A glutamine in a short loop, tucked between two cysteines, marks this binding site on a DUF951 domain-containing protein from the Terrabacteria group. The strands nearby carry several valines and a few charged residues. Here we compare a ranked series of nanobody mutants against that surface. Structures and outcomes alike are predictions, with no affinity measurements behind them.

The target sequence: MAEKLYIGDVVEMRKAHPCGGTLWTVVRVGADIGLVCQTCGRRVLLPRRRFAHQAKRFVARGSPPEGAADETK

The starting nanobody: EVQLLESGGGEVQPGGSLRLSCAASGFTVSKNAMSWYRQAPGKQREWVSHILAAGVTNYAESVKGRFTISRDNAKNTLYLQMSSLRAEDTAVYYCARFAPINGKIDSVWGQGTLVTVKP

Structure prediction before any mutation:
């Protein structure tokens, strides 16, 4: 998954979190990607490469894809 | 028949306050992650806040300390209390819910409520 990430993106992950949840909200975009599990609230930081392998699809975007020139926030 | 209906938008002066409501039907608010997003004219939609089923809340940095997300389980309603409003908070505000159902993601958005902060 090579698309630009925005805070507020909701992503379905390929594997469920141990709590059973598969939906995560992006809450930090930097060198690593900060995610919060929508089911249990657990926060994780993933390297961008690992995020790209584990993410299945975007469920919602914090910004539309055509706004790729926007700053983070 | 899952629906979200926003209300409470309007015009306010800078420094003012508003409370937005998002009445939900067809599902239980307290059992779901609920989110607020906003879109200013000519700008991309941006995330504002969420409250998760477990009660955990997170906010965009631009609203932290000024906005509070909450819910009322008896009324099945999501709220966004906005204080210390600024011109840059002018936007259409949307509530949303995303849930995995039957191997698909069910995404529900409200129709939005306009907040205008006039100088």

Numbering runs sequentially along each chain, not by an antibody scheme. The glutamine, target Q38, meets the nanobody's CDR1 and CDR2 loops, while CDR3 covers target V10, L23 and V59. Every swap is in the nanobody, and each mutant builds on the current lead, the best design so far.

What happens with F98K, which puts lysine in place of a CDR3 ring resting on target V10, V59 and A60? The mutant comes out far behind in the prediction, with no reliable binding pose. A charged side chain is probably a poor partner for this nonpolar patch.

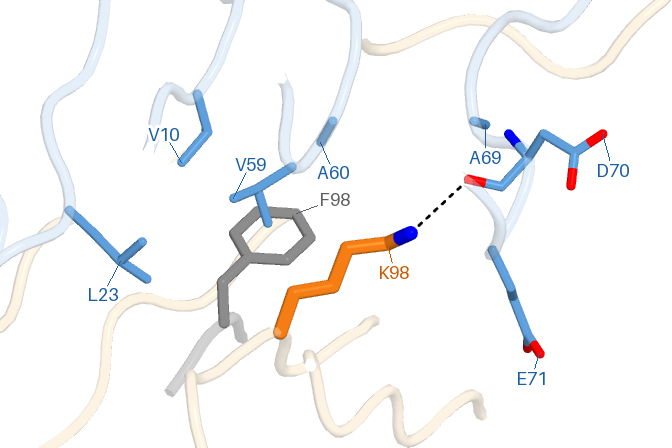
F98K near target V10, L23, V59 and A60, with the old side chain gray, the new one orange and target residues blue. Here and below, any dashes link polar atoms that lie close in one sampled model; a bond that most other predictions lack is treated as absent in the text.

How does P100V fare, replacing a CDR3 proline that lies against target L23? It comes out ahead in the prediction and becomes the current lead. The valine meets target E12, and nanobody I105 gains target R57, though F98 loses target V59. Removing proline's backbone constraint may let the loop settle differently.

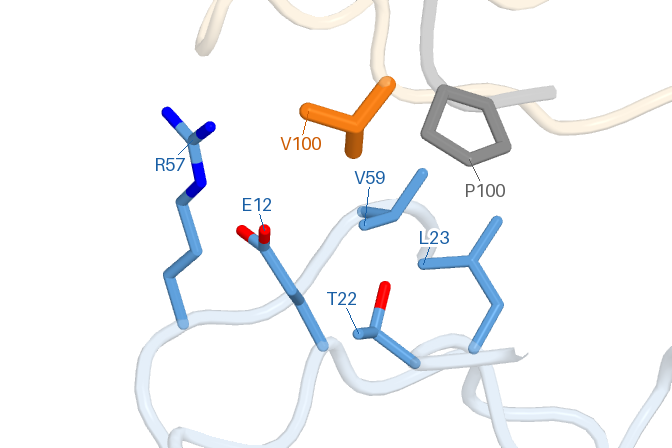
P100V with target E12, L23, R57 and V59.

What about L52Y with K104Q? The CDR2 leucine leans on target Q38, while the CDR3 lysine only grazes target R57. The prediction puts the pair behind. Tyrosine spreads across target V36, C37, Q38 and G41, and glutamine stays as peripheral as the lysine, so the contacts offer no clear explanation.

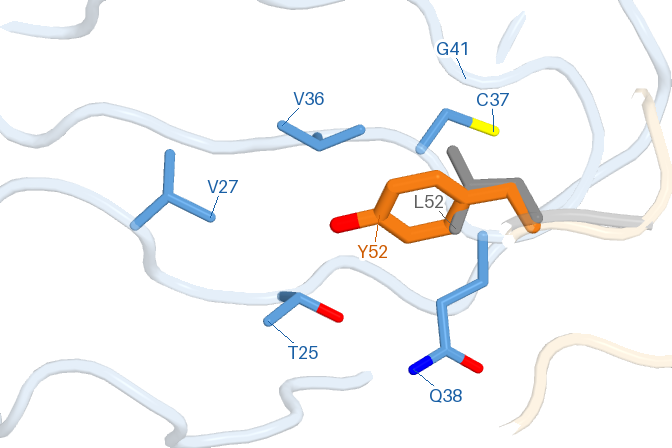
L52Y beside target V36, C37, Q38 and G41.

How do the charged swaps L52R and G103E compare? The leucine contacts target Q38, and the CDR3 glycine hydrogen-bonds through its backbone to target R57. This mutant falls far behind, and the prediction cannot place it with confidence. Lost leucine packing or lost glycine flexibility could be responsible.

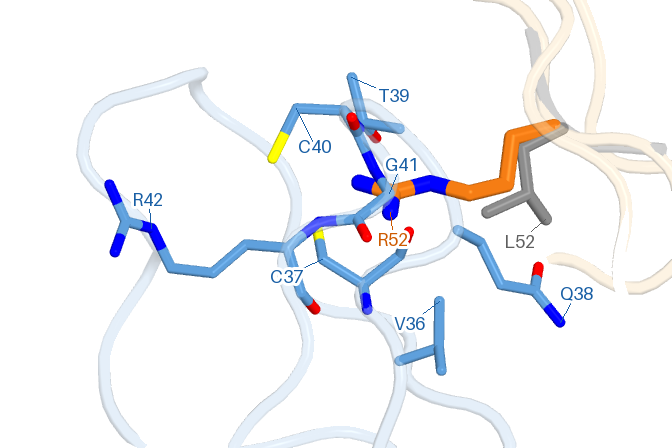
L52R laid onto the earlier design's pose, near target V36, Q38 and R42.

What comes of H50L plus G103R? The CDR2 histidine sits against target T25 and V36, and the glycine has its backbone bond to target R57. The pair trails in the prediction. Leucine keeps only T25, and CDR2 loses touch with target C40 and G41. Arginine preserves the backbone bond but brings a positive charge near target K56, so repulsion may add to the thinner packing.

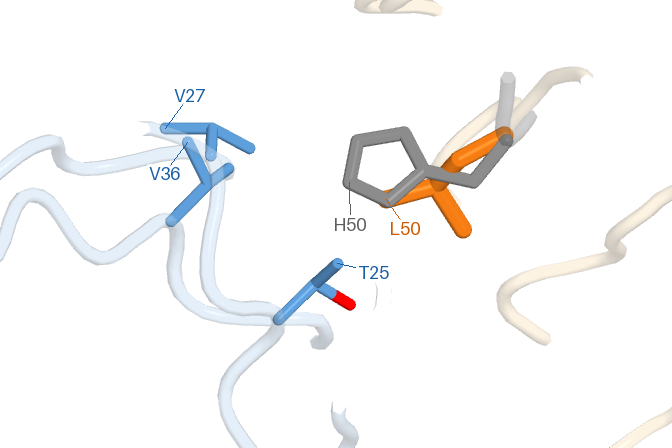
H50L with target T25, V27 and V36.

What if two alanines grow, through A33Q and A99F? The first, in CDR1, touches target Q38, and the second, in CDR3, just brushes target L23 and V59. The predicted result is far behind the current lead. Glutamine hydrogen-bonds to target T25, phenylalanine finds little to touch, and the pose shifts, taking nanobody L52 off target Q38. The added bulk may be hard to accommodate.

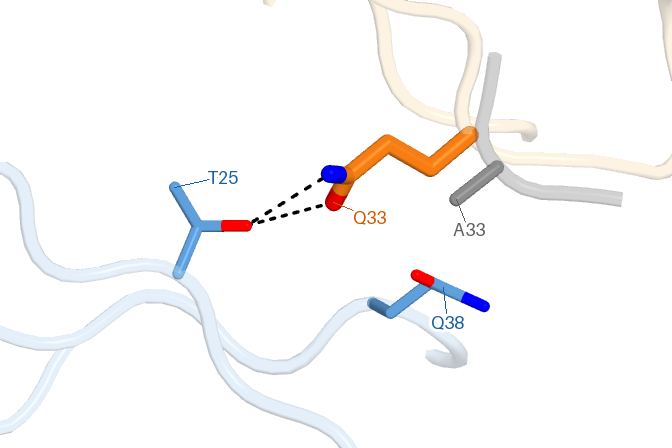
A33Q with target T25 and Q38.

Where do the CDR3 swaps G103Y and S107F land? The glycine's backbone bonds to target R57, and the serine hardly reaches target V59. They land far behind in the prediction, without a dependable pose. Either large ring might disturb the loop's shape.

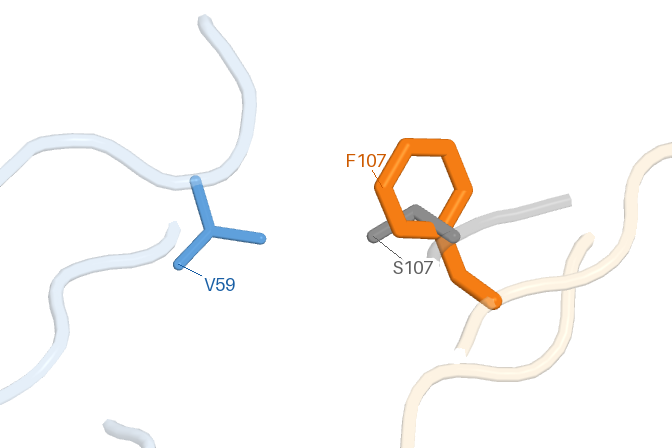
S107F next to target V59.

What does H50T do alone, shortening the side chain that covers target T25 and V36? It comes out behind in the prediction. Threonine makes no steady contact, and nanobody A54 and V56 lose target C40 and G41. The same losses accompany H50L, suggesting that histidine helps seat CDR2.

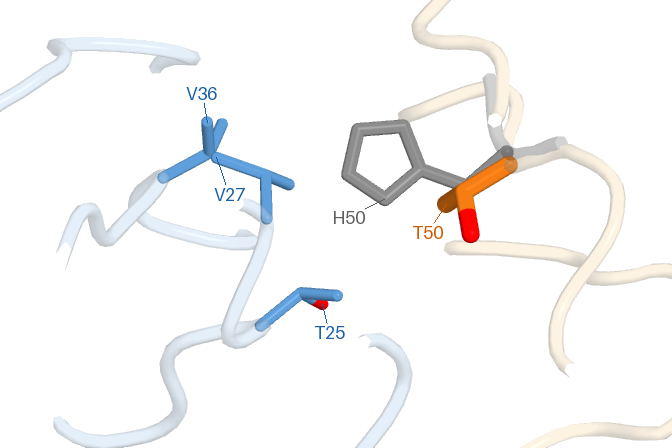
H50T near target T25, V27 and V36.

And A33L, enlarging the alanine beside target Q38? The prediction places it far behind. Leucine still touches Q38, while nanobody L52 gains target V36 and framework Q44 loses target S63. Such small changes do not explain so large a drop.

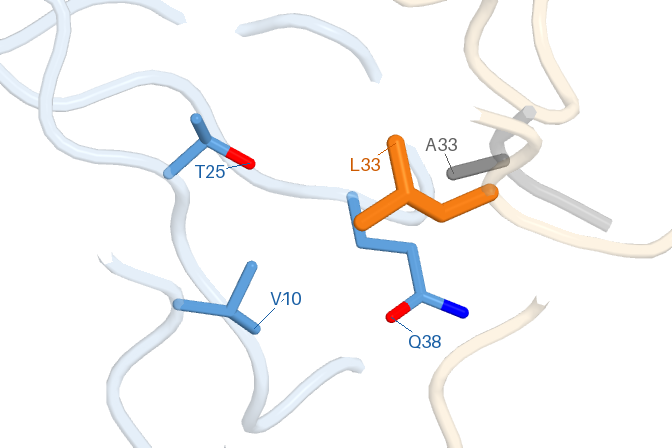
A33L among target V10, T25 and Q38.

How about F98Y with V100G, where the ring contacts target V10 and A60 and the valine contacts target E12? This mutant finishes far behind in the prediction, its pose uncertain. A hydroxyl in a nonpolar patch could be costly, as could a looser loop without the valine's packing.

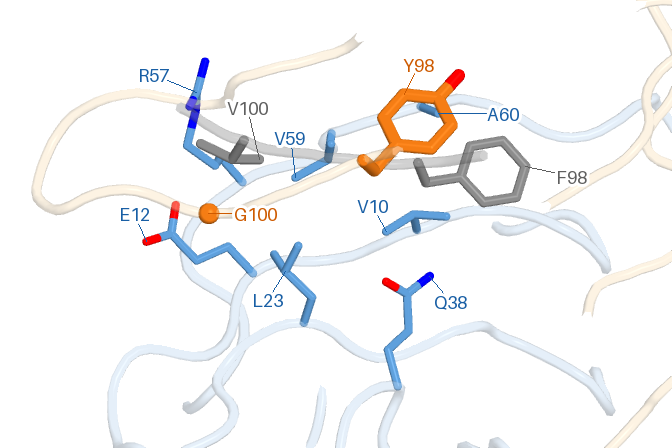
F98Y and V100G with target V10, E12, V59 and A60.

What follows from A53G and G103N? The CDR2 alanine skims target Q38 and T39, and the glycine offers target R57 only a backbone bond. Together they come out ahead in the prediction, and both carry forward. G53 forms a backbone-to-backbone hydrogen bond with target Q38, while N103 keeps the old bond and adds side-chain bonds to target K56 and R57. A closer CDR2 approach and a neutral amide facing two basic residues may each help.

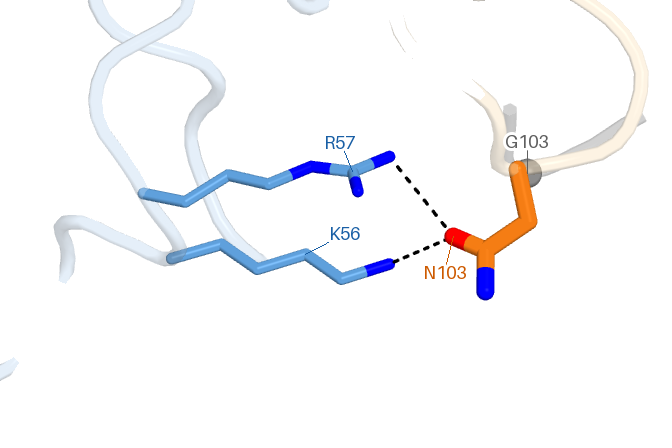
G103N with target K56 and R57.

What is the effect of H50G with I105F? The histidine rests on target T25 and V36, and the CDR3 isoleucine on target R57 and V59. The mutant drops far behind in the prediction, which yields no trustworthy pose. Stripping a side chain from one loop while enlarging one in another may spoil the fit at either spot.

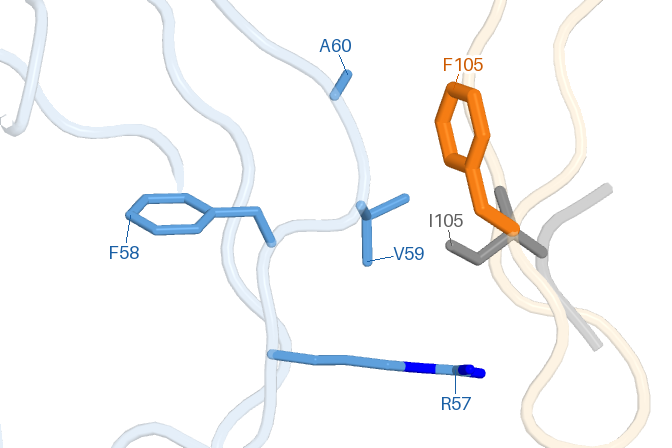
I105F beside target R57, F58, V59 and A60.

How does A33L fare alongside N58I? The alanine touches target Q38, and the CDR2 asparagine is only lightly in contact with target V36 and R43. The pair moves ahead in the prediction and becomes the current lead. Leucine spans target V10 and Q38, and isoleucine settles on target T25 and V27. The pose shifts, giving nanobody K31 a backbone bond to target Q38 while framework R45 gives up its hydrogen bonds. Since A33L alone falls far behind on an earlier lead, leucine's fit probably depends on N58I, the intervening swaps, or both.

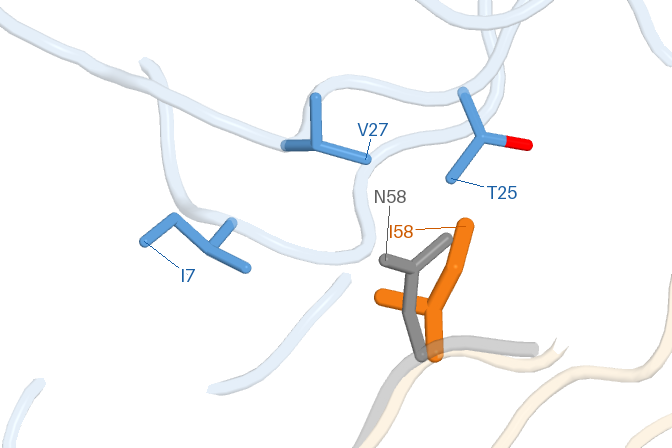
N58I near target I7, T25 and V27, with the old binder laid onto the new pose.

What does N32Q change, lengthening a CDR1 residue at the fringe of target Q38? It comes out about level in the prediction and is not kept. Glutamine stays just as marginal, which likely explains the tie.

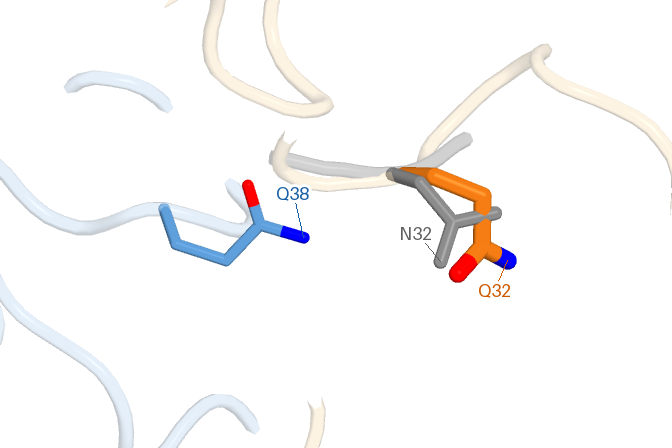
N32Q beside target Q38.

What about L33I with I105F? The leucine lies against target V10 and Q38, and the isoleucine against target R57 and V59. In the prediction, this mutant is far behind. I33 adds target L23, but F105 keeps only V59, and nanobody N103 loses its side-chain bond to target R57. Both mutants containing I105F fare badly, which casts suspicion on the ring, though neither isolates it.

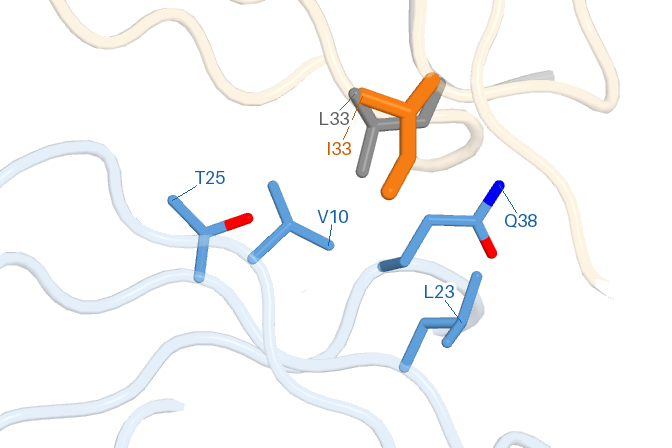
L33I with target V10, L23, T25 and Q38.

How do L52F and N103D work together? The leucine touches target V36 and Q38, and the asparagine hydrogen-bonds to target K56 and R57. They come out behind in the prediction. Aspartate makes salt bridges to both basic residues, but phenylalanine loses V36, and in the shifted pose nanobody K31 and L33 let go of target Q38. Those losses may outweigh the charge pairing.

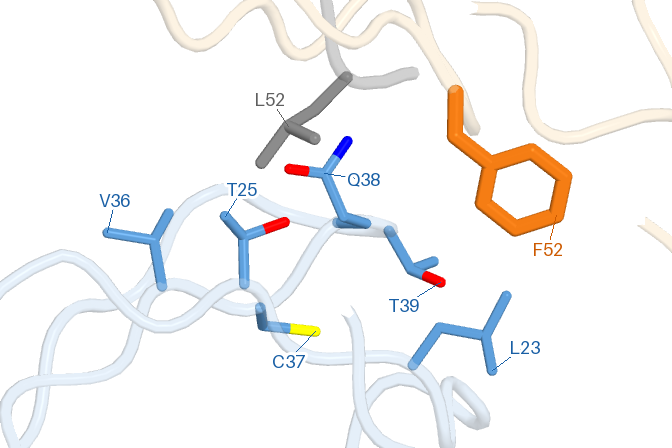
L52F near target T25, V36 and Q38.

Where does A99T leave things, given an alanine that only grazes target L23 and V59? The prediction is roughly a draw, so the current lead stays. Threonine makes the same glancing contacts and probably adds little to the interface.

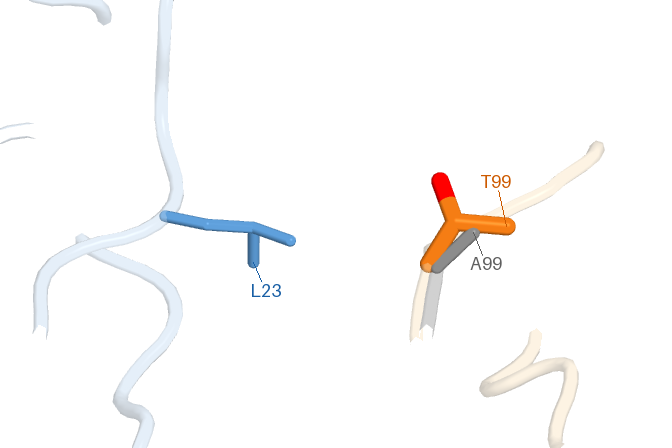
A99T next to target L23.

The best design overall carries A33L, A53G, N58I, P100V and G103N. It comes out far ahead of the start in the prediction, with a confidently modelled interface.

Its sequence: EVQLLESGGGEVQPGGSLRLSCAASGFTVSKNLMSWYRQAPGKQREWVSHILGAGVTIYAESVKGRFTISRDNAKNTLYLQMSSLRAEDTAVYYCARFAVINNKIDSVWGQGTLVTVKP

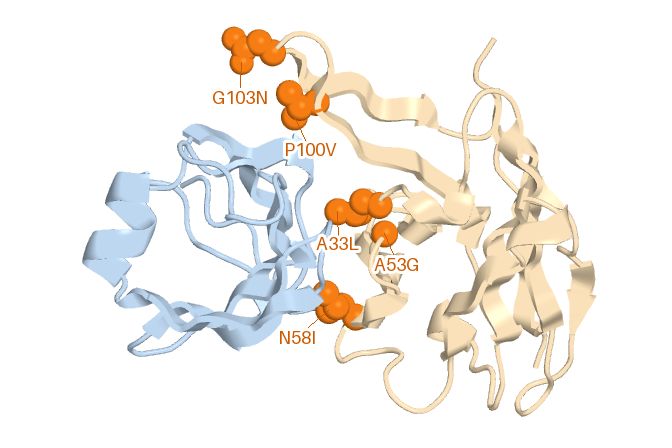
The final complex, with the target pale blue, the nanobody pale orange and side chains that differ from the start as orange spheres.

The predictions favor a binder that holds target Q38 with backbone hydrogen bonds, here from K31, G53 and A54, and lays aliphatic side chains around it. Nanobody L52 and V56 cover target V36, and I58 covers target T25 and V27. L33 reaches target V10, but is favored only in combination with other swaps. Histidine is the preferred residue of those tried at nanobody position 50, and framework Y37 and W47 engage the target's R61 to S63 stretch.

In CDR3, the predictions favor phenylalanine at 98, valine at 100 and isoleucine at 105, with a neutral asparagine at 103 facing target K56 and R57. Positions 32 and 99 tolerate the modest swaps tried, without gain. The clearest things to avoid are lysine at 98 and a shorter side chain at 50. Paired swaps also argue, less directly, against aromatic rings at 52, 103 and 105, and against charges at 52 and 103.